# Substitutions in a nanobody directed against a UBP-type domain

The target was a UBP-type domain-containing protein, possibly represented here by a single domain. Its binding site combined a hydrophobic patch with charged residues and exposed loop backbone.

Target sequence: MSDDRAPADRWTVAADGGRPEGRTCSHTERAADGLGAFDGRGCEECVAAGSTWVHLRMCLVCGHVGCCDSSRGAHATAHYERSGHPLVRSVEPGETWAWCYTDEVFLLPAGP

Starting nanobody (VHH) sequence: EVQLVESGGGLVQAGGSLRLSCVASGITLRYTLMAWYRQPPGNERDWVATIADDQIKYADSVKGRFTVSRDNAKNTLYLQMNSLEPEDTATYYCWDTNTKIWGQGTLVTVSS

A model of the two together, with the target as the first chain:
Amino acid sequence: MSDDRAPADRWTVAADGGRPEGRTCSHTERAADGLGAFDGRGCEECVAAGSTWVHLRMCLVCGHVGCCDSSRGAHATAHYERSGHPLVRSVEPGETWAWCYTDEVFLLPAGP
Amino acid sequence: EVQLVESGGGLVQAGGSLRLSCVASGITLRYTLMAWYRQPPGNERDWVATIADDQIKYADSVKGRFTVSRDNAKNTLYLQMNSLEPEDTATYYCWDTNTKIWGQGTLVTVSS
Repeated sequence: MSDDRAPADRWTVAADGGRPEGRTCSHTERAADGLGAFDGRGCEECVAAGSTWVHLRMCLVCGHVGCCDSSRGAHATAHYERSGHPLVRSVEPGETWAWCYTDEVFLLPAGP
Repeated sequence: EVQLVESGGGLVQAGGSLRLSCVASGITLRYTLMAWYRQPPGNERDWVATIADDQIKYADSVKGRFTVSRDNAKNTLYLQMNSLEPEDTATYYCWDTNTKIWGQGTLVTVSS
């Protein structure tokens, strides 16, 4: 173990007015450090199939880009179902939220 | 300045329906993680639902009866409440999770 700097938790459970109290996400540490900024690519499955999407999500574990549940393919959710990767963020401009499929909670970026 | 104004509350018989509106100014709902809460008379505020884009989580007590939606062109969040029960009697508030701003609330009274 050559690096003793633990990354700051990049994601926190969104505030919900205090209910449910003490709600946590047991998966925020699964978010990978090295995915980089979103580069504007489309839903991987839709591109391969010649299909379209409504909005895009990126898996925070591996960087898979899939379409949202309002899209015909719902490929971000399908990716969760196949891989077990629990965290997805929106990559739509202006959106900063993420979702944990397993704990069913919204996440927001931890403060600077 | 951010403002949230709820409307659409009133008196309804058990089994009935109401649609609440929350009009926002000073924020763009398209980009915002928003929630509905309710405060029964003499009790603390209870979480009802949270929405970002097409990702929605409902409290178990309202699942299947309440539906959240929004109209981004009108910057308005909606709560459709069906199959209302006397225990749904409360003042209903919308809430912006980023700015932590509450609306003034709209009262819903469900008579038996």

Target Trp97, Trp99, Phe106 and Leu108 formed the patch, accompanied by His55, Arg57, Glu104 and the loops around Asp16, Asp69 and Glu95. Numbering ran sequentially along each chain rather than by an antibody scheme.

All structures and outcomes came from computing and comparing predicted interfaces, with nothing measured. Each step modified the best design so far, termed the parent, and was judged against it.

## Step 1: p.Tyr31Ile/p.Gln55Ile

Binder Tyr31 in CDR1 lay against target Gly94, and Gln55 in CDR2 against target Trp97, Trp99 and Phe106. With isoleucine at both positions, predicted affinity increased, and this design became the parent. Ile31 also reached target Glu95, although binder Arg30 lost its polar contacts. Ile55 kept the aromatic neighbours, which probably suited it better than they did an amide.

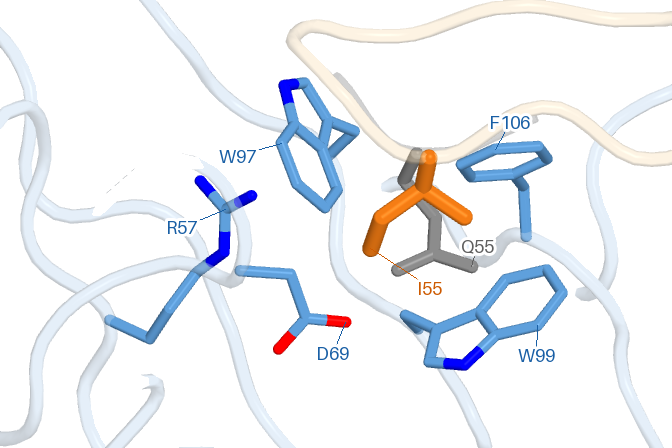
Substitution p.Gln55Ile, with the old side chain gray, the new one orange and target residues, including Trp97, Trp99 and Phe106, blue. Only one of the repeated predictions is pictured each time, with dashes for its possible hydrogen bonds; a bond that most other predictions lack is treated as absent in the text.

## Step 2: p.Leu33Tyr/p.Asp53Leu

In CDR1, Leu33 touched target Phe106 and Leu108; in CDR2, Asp53 hydrogen-bonded to target His55 and formed a salt bridge with Arg57. Predicted affinity fell sharply, and no reliable binding pose emerged. Added bulk at 33, the missing carboxylate at 53, or both could have been responsible.

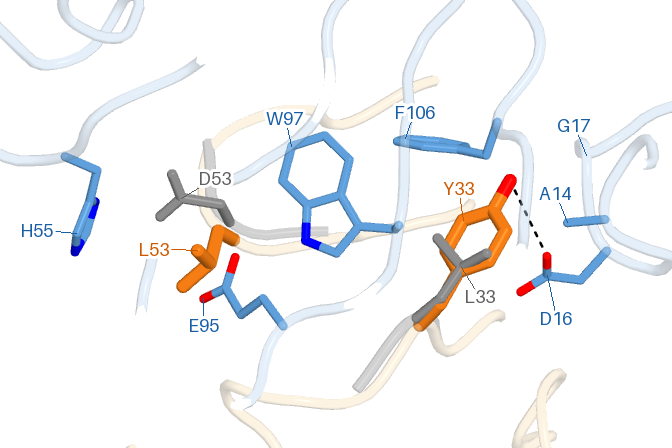
Substitutions p.Leu33Tyr/p.Asp53Leu with target His55, Trp97 and Phe106.

## Step 3: p.Trp95Arg/p.Asn98Gln

The CDR3 residues Trp95 and Asn98 only grazed target Asp16 and Leu108, respectively. Predicted affinity was essentially unchanged, and the parent was retained. Binder Arg95 formed a salt bridge with target Asp16, while Gln98 hydrogen-bonded to target Thr96 and touched Leu108. These polar interactions may only have repaid the cost of displacing water.

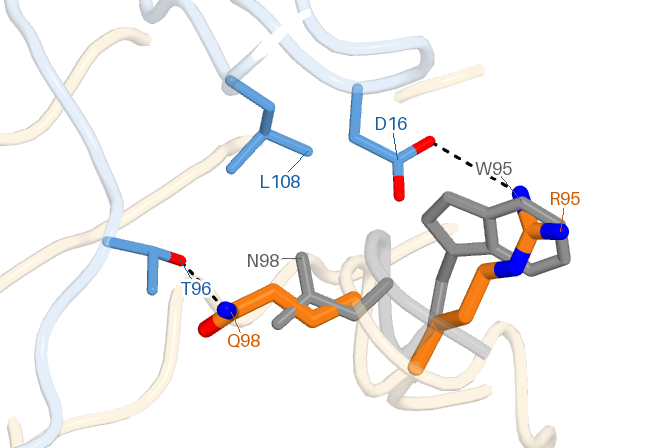
Substitutions p.Trp95Arg/p.Asn98Gln with target Asp16, Thr96 and Leu108.

## Step 4: p.Ile31Ala/p.Leu33Gln

Binder Ile31 rested on target Gly94 and Glu95, and Leu33 on target Phe106 and Leu108. The variant was far less likely to bind, by the model, and could not be placed with confidence. Shortening one side chain and making the other polar plausibly removed hydrophobic packing.

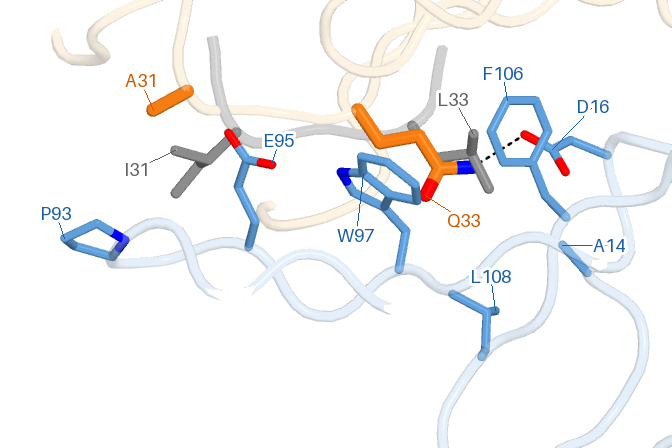
Substitutions p.Ile31Ala/p.Leu33Gln near target Glu95, Phe106 and Leu108.

## Step 5: p.Thr97Tyr/p.Asn98Thr

In CDR3, Thr97 and Asn98 made only marginal contact with target Leu108. Predicted affinity rose, and both substitutions were carried forward. Binder Tyr97 lay against target Ala14, Ala15 and Leu108 and hydrogen-bonded to the Ala15 backbone. Thr98 found no stable partner, so the ring's longer reach was the likelier explanation, although it was not tested alone.

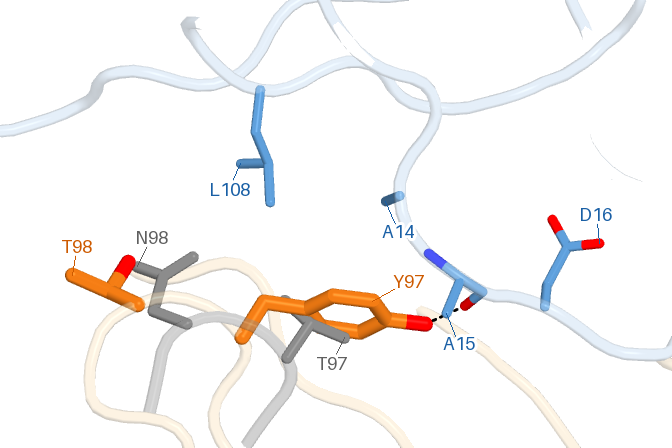
Substitutions p.Thr97Tyr/p.Asn98Thr with target Ala14, Ala15 and Leu108.

## Step 6: p.Ile31Tyr/p.Ala52Ile

Binder Ile31 contacted target Gly94 and Glu95, while Ala52 in CDR2 sat against target Trp97 and Phe106. The pair was predicted to weaken binding greatly, leaving no dependable pose. Because the starting design had accommodated Tyr31, crowding at 52 seemed the more probable cause.

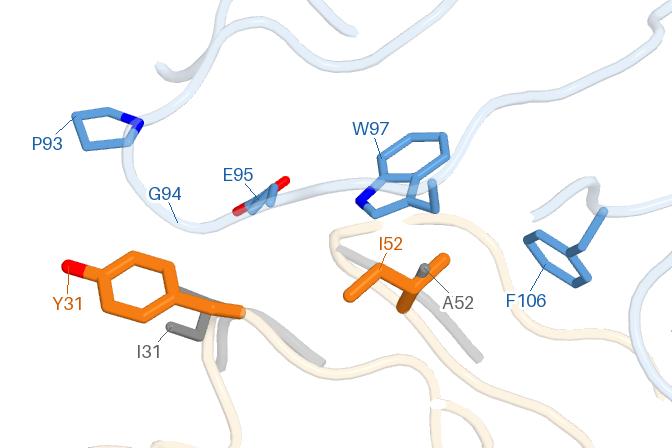
Substitutions p.Ile31Tyr/p.Ala52Ile near target Gly94, Trp97 and Phe106.

## Step 7: p.Leu33Ile/p.Thr50Phe

Binder Leu33 and the CDR2 residue Thr50 both met target Phe106, with the leucine also reaching Leu108. Predicted affinity decreased markedly. Ile33 lost target Leu108, whereas Phe50 gained target Asp16 as binder Trp47 lost it. The altered branching or the large ring may have disturbed an already close fit.

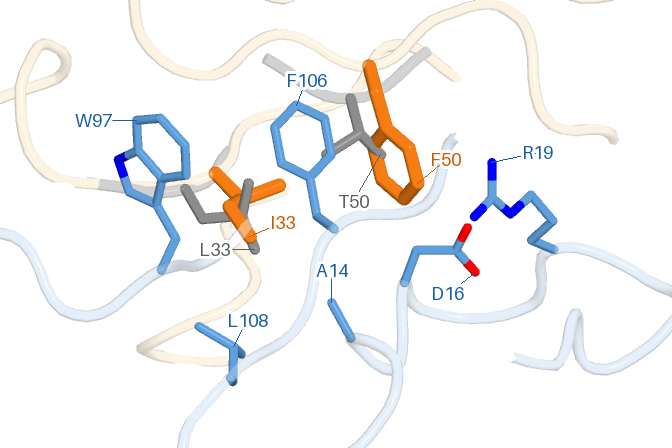
Substitutions p.Leu33Ile/p.Thr50Phe with target Asp16, Phe106 and Leu108.

## Step 8: p.Ile31Phe/p.Tyr97Thr

Binder Ile31 adjoined target Gly94 and Glu95, and Tyr97 spanned target Ala14, Ala15 and Leu108. A large fall in predicted affinity followed. Phe31 retained only target Gly94, while Thr97 kept faint contact and no backbone hydrogen bond, presumably being too short to fill the tyrosine's place.

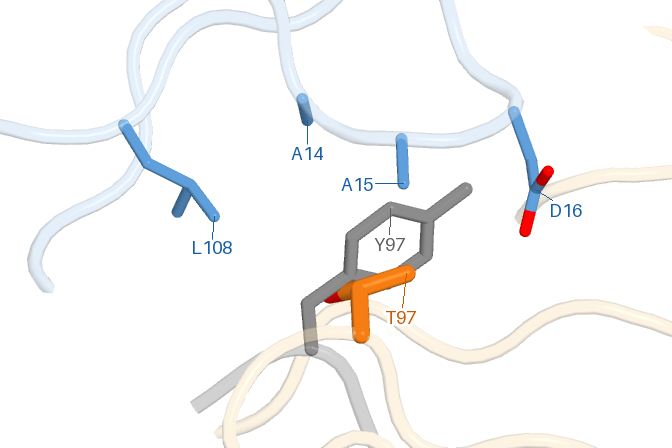
Substitution p.Tyr97Thr beside target Ala14, Ala15 and Leu108.

## Step 9: p.Ala52Val/p.Ile55Leu

Binder Ala52 and Ile55 shared target Trp97 and Phe106, and the isoleucine also touched Trp99. Predicted affinity fell steeply. Both new residues kept those partners, but binder Asp53 lost its packing against target Arg57 and Trp97. Even modest changes in volume or branching may therefore have shifted CDR2.

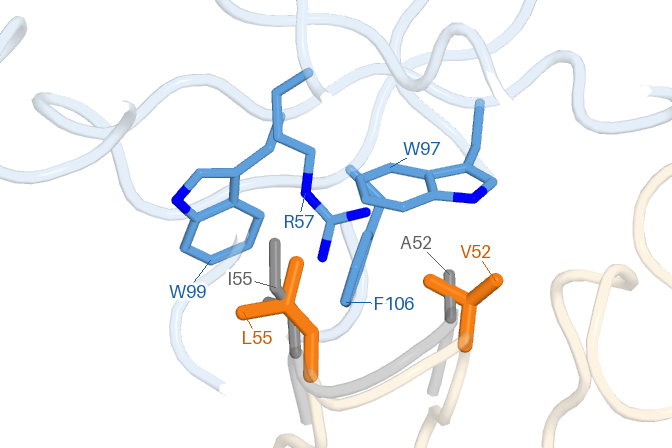
Substitutions p.Ala52Val/p.Ile55Leu with target Arg57, Trp97, Trp99 and Phe106.

## Step 10: p.Asp54Ser/p.Tyr97Ser

Asp54 in CDR2 paired with target Arg57 and hydrogen-bonded to Ser70 and the Asp69–Ser70 backbone; binder Tyr97 linked target Ala14, Ala15 and Leu108. By the model, the variant was much less likely to bind. Ser54 offered only a hydrogen bond to target Arg57, and Ser97 touched only target Leu108. Serine apparently lacked the charge or reach needed.

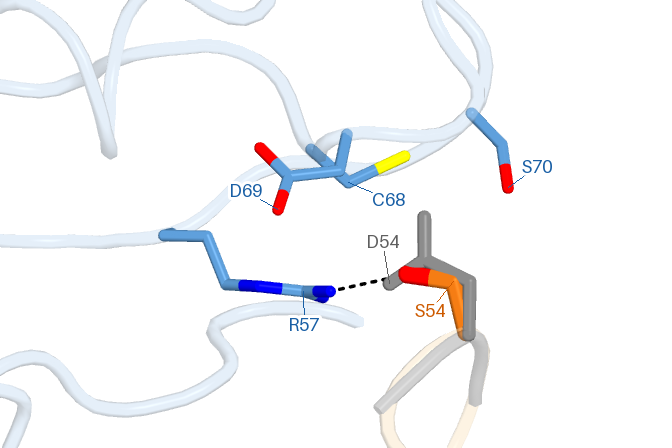
Substitution p.Asp54Ser beside target Arg57, Asp69 and Ser70.

## Step 11: p.Thr28Ile/p.Thr32Gln

Neither Thr28 nor Thr32 in CDR1 contacted the target consistently. Predicted affinity increased, giving a new parent. Binder Gln32 hydrogen-bonded to the backbone of target Gly94 and Thr96 and lay against Glu95 and Trp97. Binder Leu33 gained target Trp97, while Ile31 lost its contacts. With Ile28 still unengaged, the glutamine's length and amide offered the likeliest explanation.

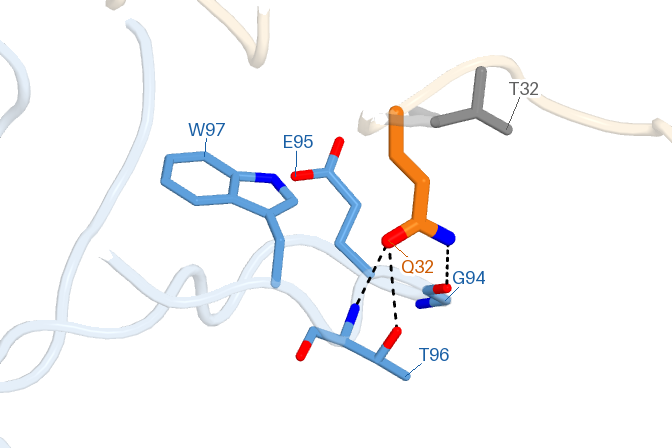
Substitution p.Thr32Gln with target Gly94, Glu95, Thr96 and Trp97.

## Step 12: p.Leu33His/p.Asp53Pro

Binder Leu33 now touched target Trp97, Phe106 and Leu108, while Asp53 engaged target His55, Arg57 and Trp97. The substitutions were predicted to weaken binding severely, and the pose became uncertain. Histidine probably suited the hydrophobic patch poorly, while proline removed a charge and may have distorted CDR2.

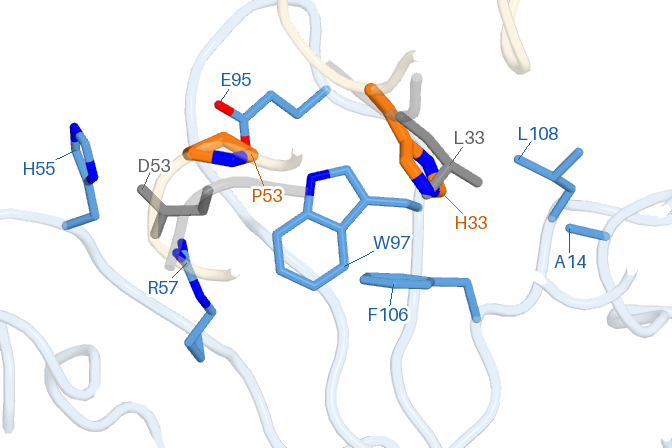
Substitutions p.Leu33His/p.Asp53Pro near target His55, Arg57 and Phe106.

## Step 13: p.Leu33Phe/p.Asp54Ile

Binder Leu33 occupied the hydrophobic patch, and Asp54 joined target Arg57 to the Asp69–Ser70 loop. Predicted affinity decreased greatly, without a credible bound arrangement. Phenylalanine may have been too bulky despite being nonpolar, and isoleucine could not reproduce the carboxylate's polar bonds.

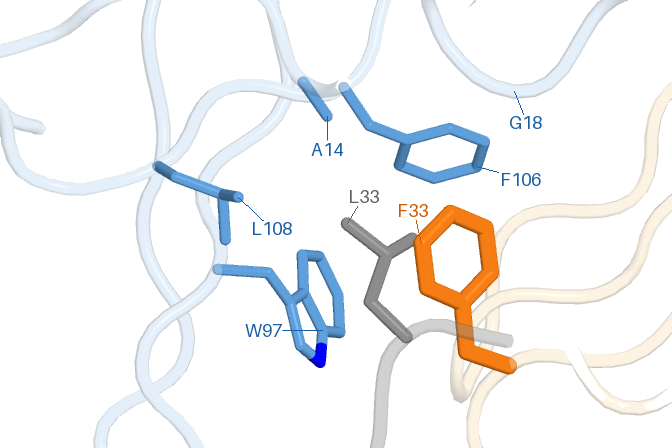
Substitution p.Leu33Phe beside target Trp97, Phe106 and Leu108.

## Step 14: p.Arg30Phe/p.Asp53Thr

Arg30 in CDR1 formed a salt bridge with target Glu95, as binder Asp53 did with target Arg57. Replacing them made binding far less likely, by the model. Phe30 leaned on target Gly94 and Glu95, and Thr53 touched target His55 and hydrogen-bonded to Glu95. These neutral contacts seemingly could not compensate for the lost charge pairing.

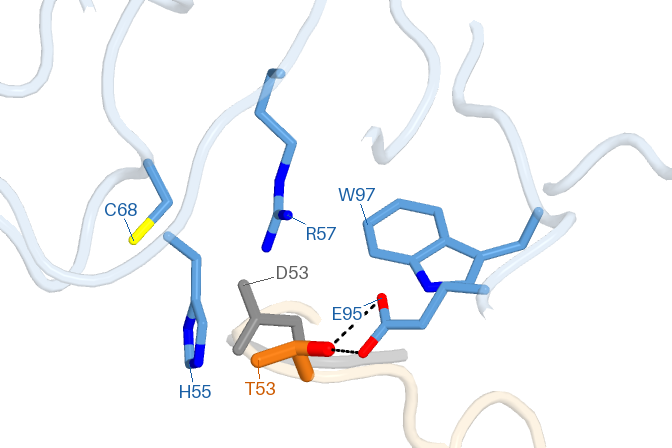
Substitution p.Asp53Thr with target His55, Arg57 and Glu95.

## Step 15: p.Ile55Gln/p.Tyr97Thr

Binder Ile55 lay on target Trp97, Trp99 and Phe106, and Tyr97 on target Ala14, Ala15 and Leu108. When both reverted to their starting residues, predicted affinity fell. Gln55 kept the aromatic partners, but Thr97 merely brushed the tyrosine's former neighbours. Poorer hydrophobic burial at either position could explain the decline.

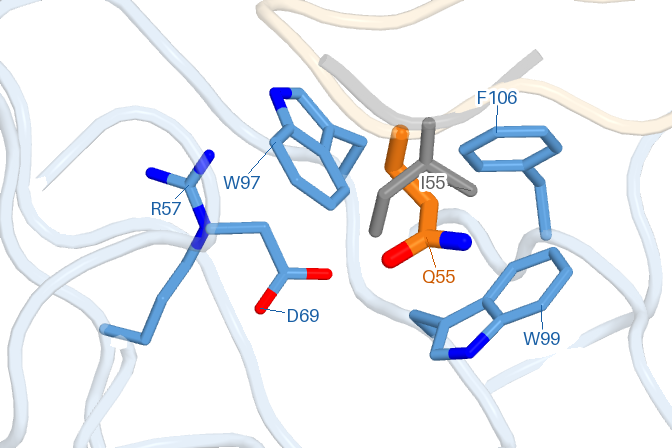
Substitution p.Ile55Gln near target Trp97, Trp99 and Phe106.

## Step 16: p.Gln32Tyr/p.Tyr97Thr

Binder Gln32 hydrogen-bonded to the target backbone at Gly94 and Thr96, and binder Tyr97 did so at target Ala15. The change was predicted to weaken binding. Tyr32 touched only target Glu95, Thr97 made glancing contacts, and binder Arg30 lost its salt bridge. Losing the backbone hydrogen bonds probably contributed.

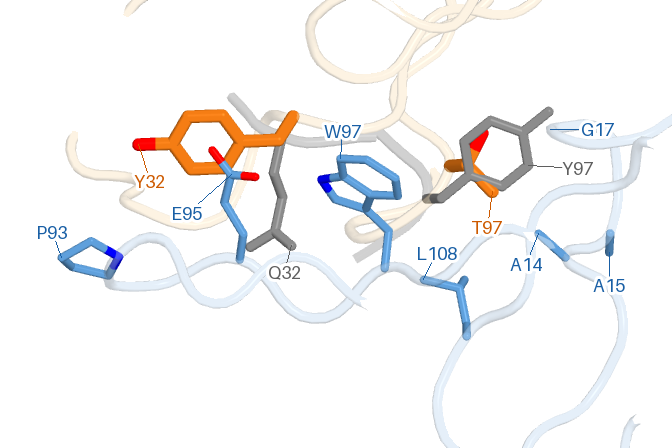
Substitutions p.Gln32Tyr/p.Tyr97Thr with target Ala15, Glu95, Trp97 and Leu108.

## Step 17: p.Arg30Lys/p.Leu33Lys

Binder Arg30 paired with target Glu95, and Leu33 covered target Trp97, Phe106 and Leu108. Predicted affinity decreased sharply. Lys30 only skimmed target His55, Lys33 kept only target Trp97, and binder Gln32 lost its backbone hydrogen bonds. A charge on the hydrophobic patch may have unsettled CDR1 as a whole.

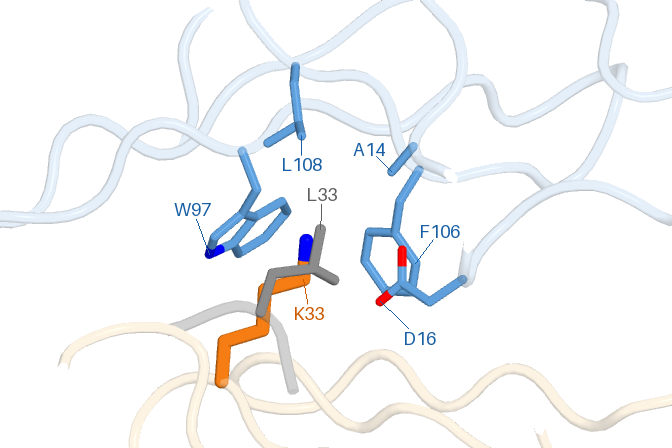
Substitution p.Leu33Lys beside target Trp97, Phe106 and Leu108.

## Final design: p.Thr28Ile/p.Tyr31Ile/p.Thr32Gln/p.Gln55Ile/p.Thr97Tyr/p.Asn98Thr

The best design combined steps 1, 5 and 11, and its predicted affinity was far above that of the start.

Final sequence: EVQLVESGGGLVQAGGSLRLSCVASGIILRIQLMAWYRQPPGNERDWVATIADDIIKYADSVKGRFTVSRDNAKNTLYLQMNSLEPEDTATYYCWDYTTKIWGQGTLVTVSS

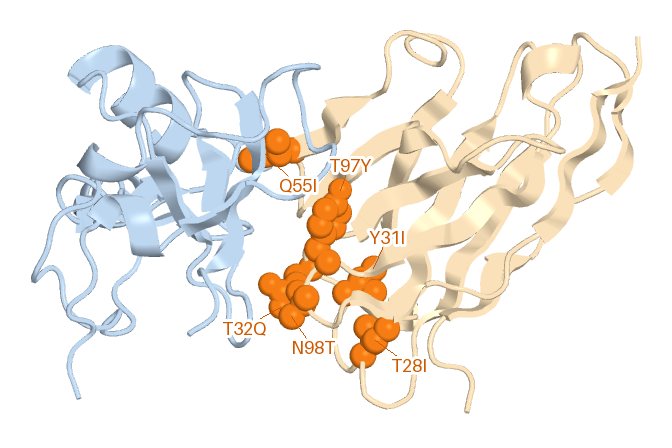
The final complex, with the target pale blue, the binder pale orange and side chains differing from the start as orange spheres.

On the target's hydrophobic patch, the predictions favored closely fitted binder residues: aliphatic Leu33 and Ile55 beside small Thr50 and Ala52. Around it, they favored acidic Asp53 and Asp54 facing target Arg57, and side chains long enough to hydrogen-bond to loop backbone, namely binder Gln32 and Tyr97. Binder Arg30 and Lys57 complemented target Glu95 and Glu104, respectively, while framework Tyr37 and Trp47 held target Asp16.

The predictions disfavored designs that enlarged binder position 50 or 52, removed the charge at 53 or 54, shortened Tyr97, or replaced Leu33 with any residue tried, even isoleucine. Because substitutions always came in pairs, each single-position preference remained an inference. Overall, the favored binder preserved a snug nonpolar core and its neighbouring acids while reaching outward to the target's loop backbone.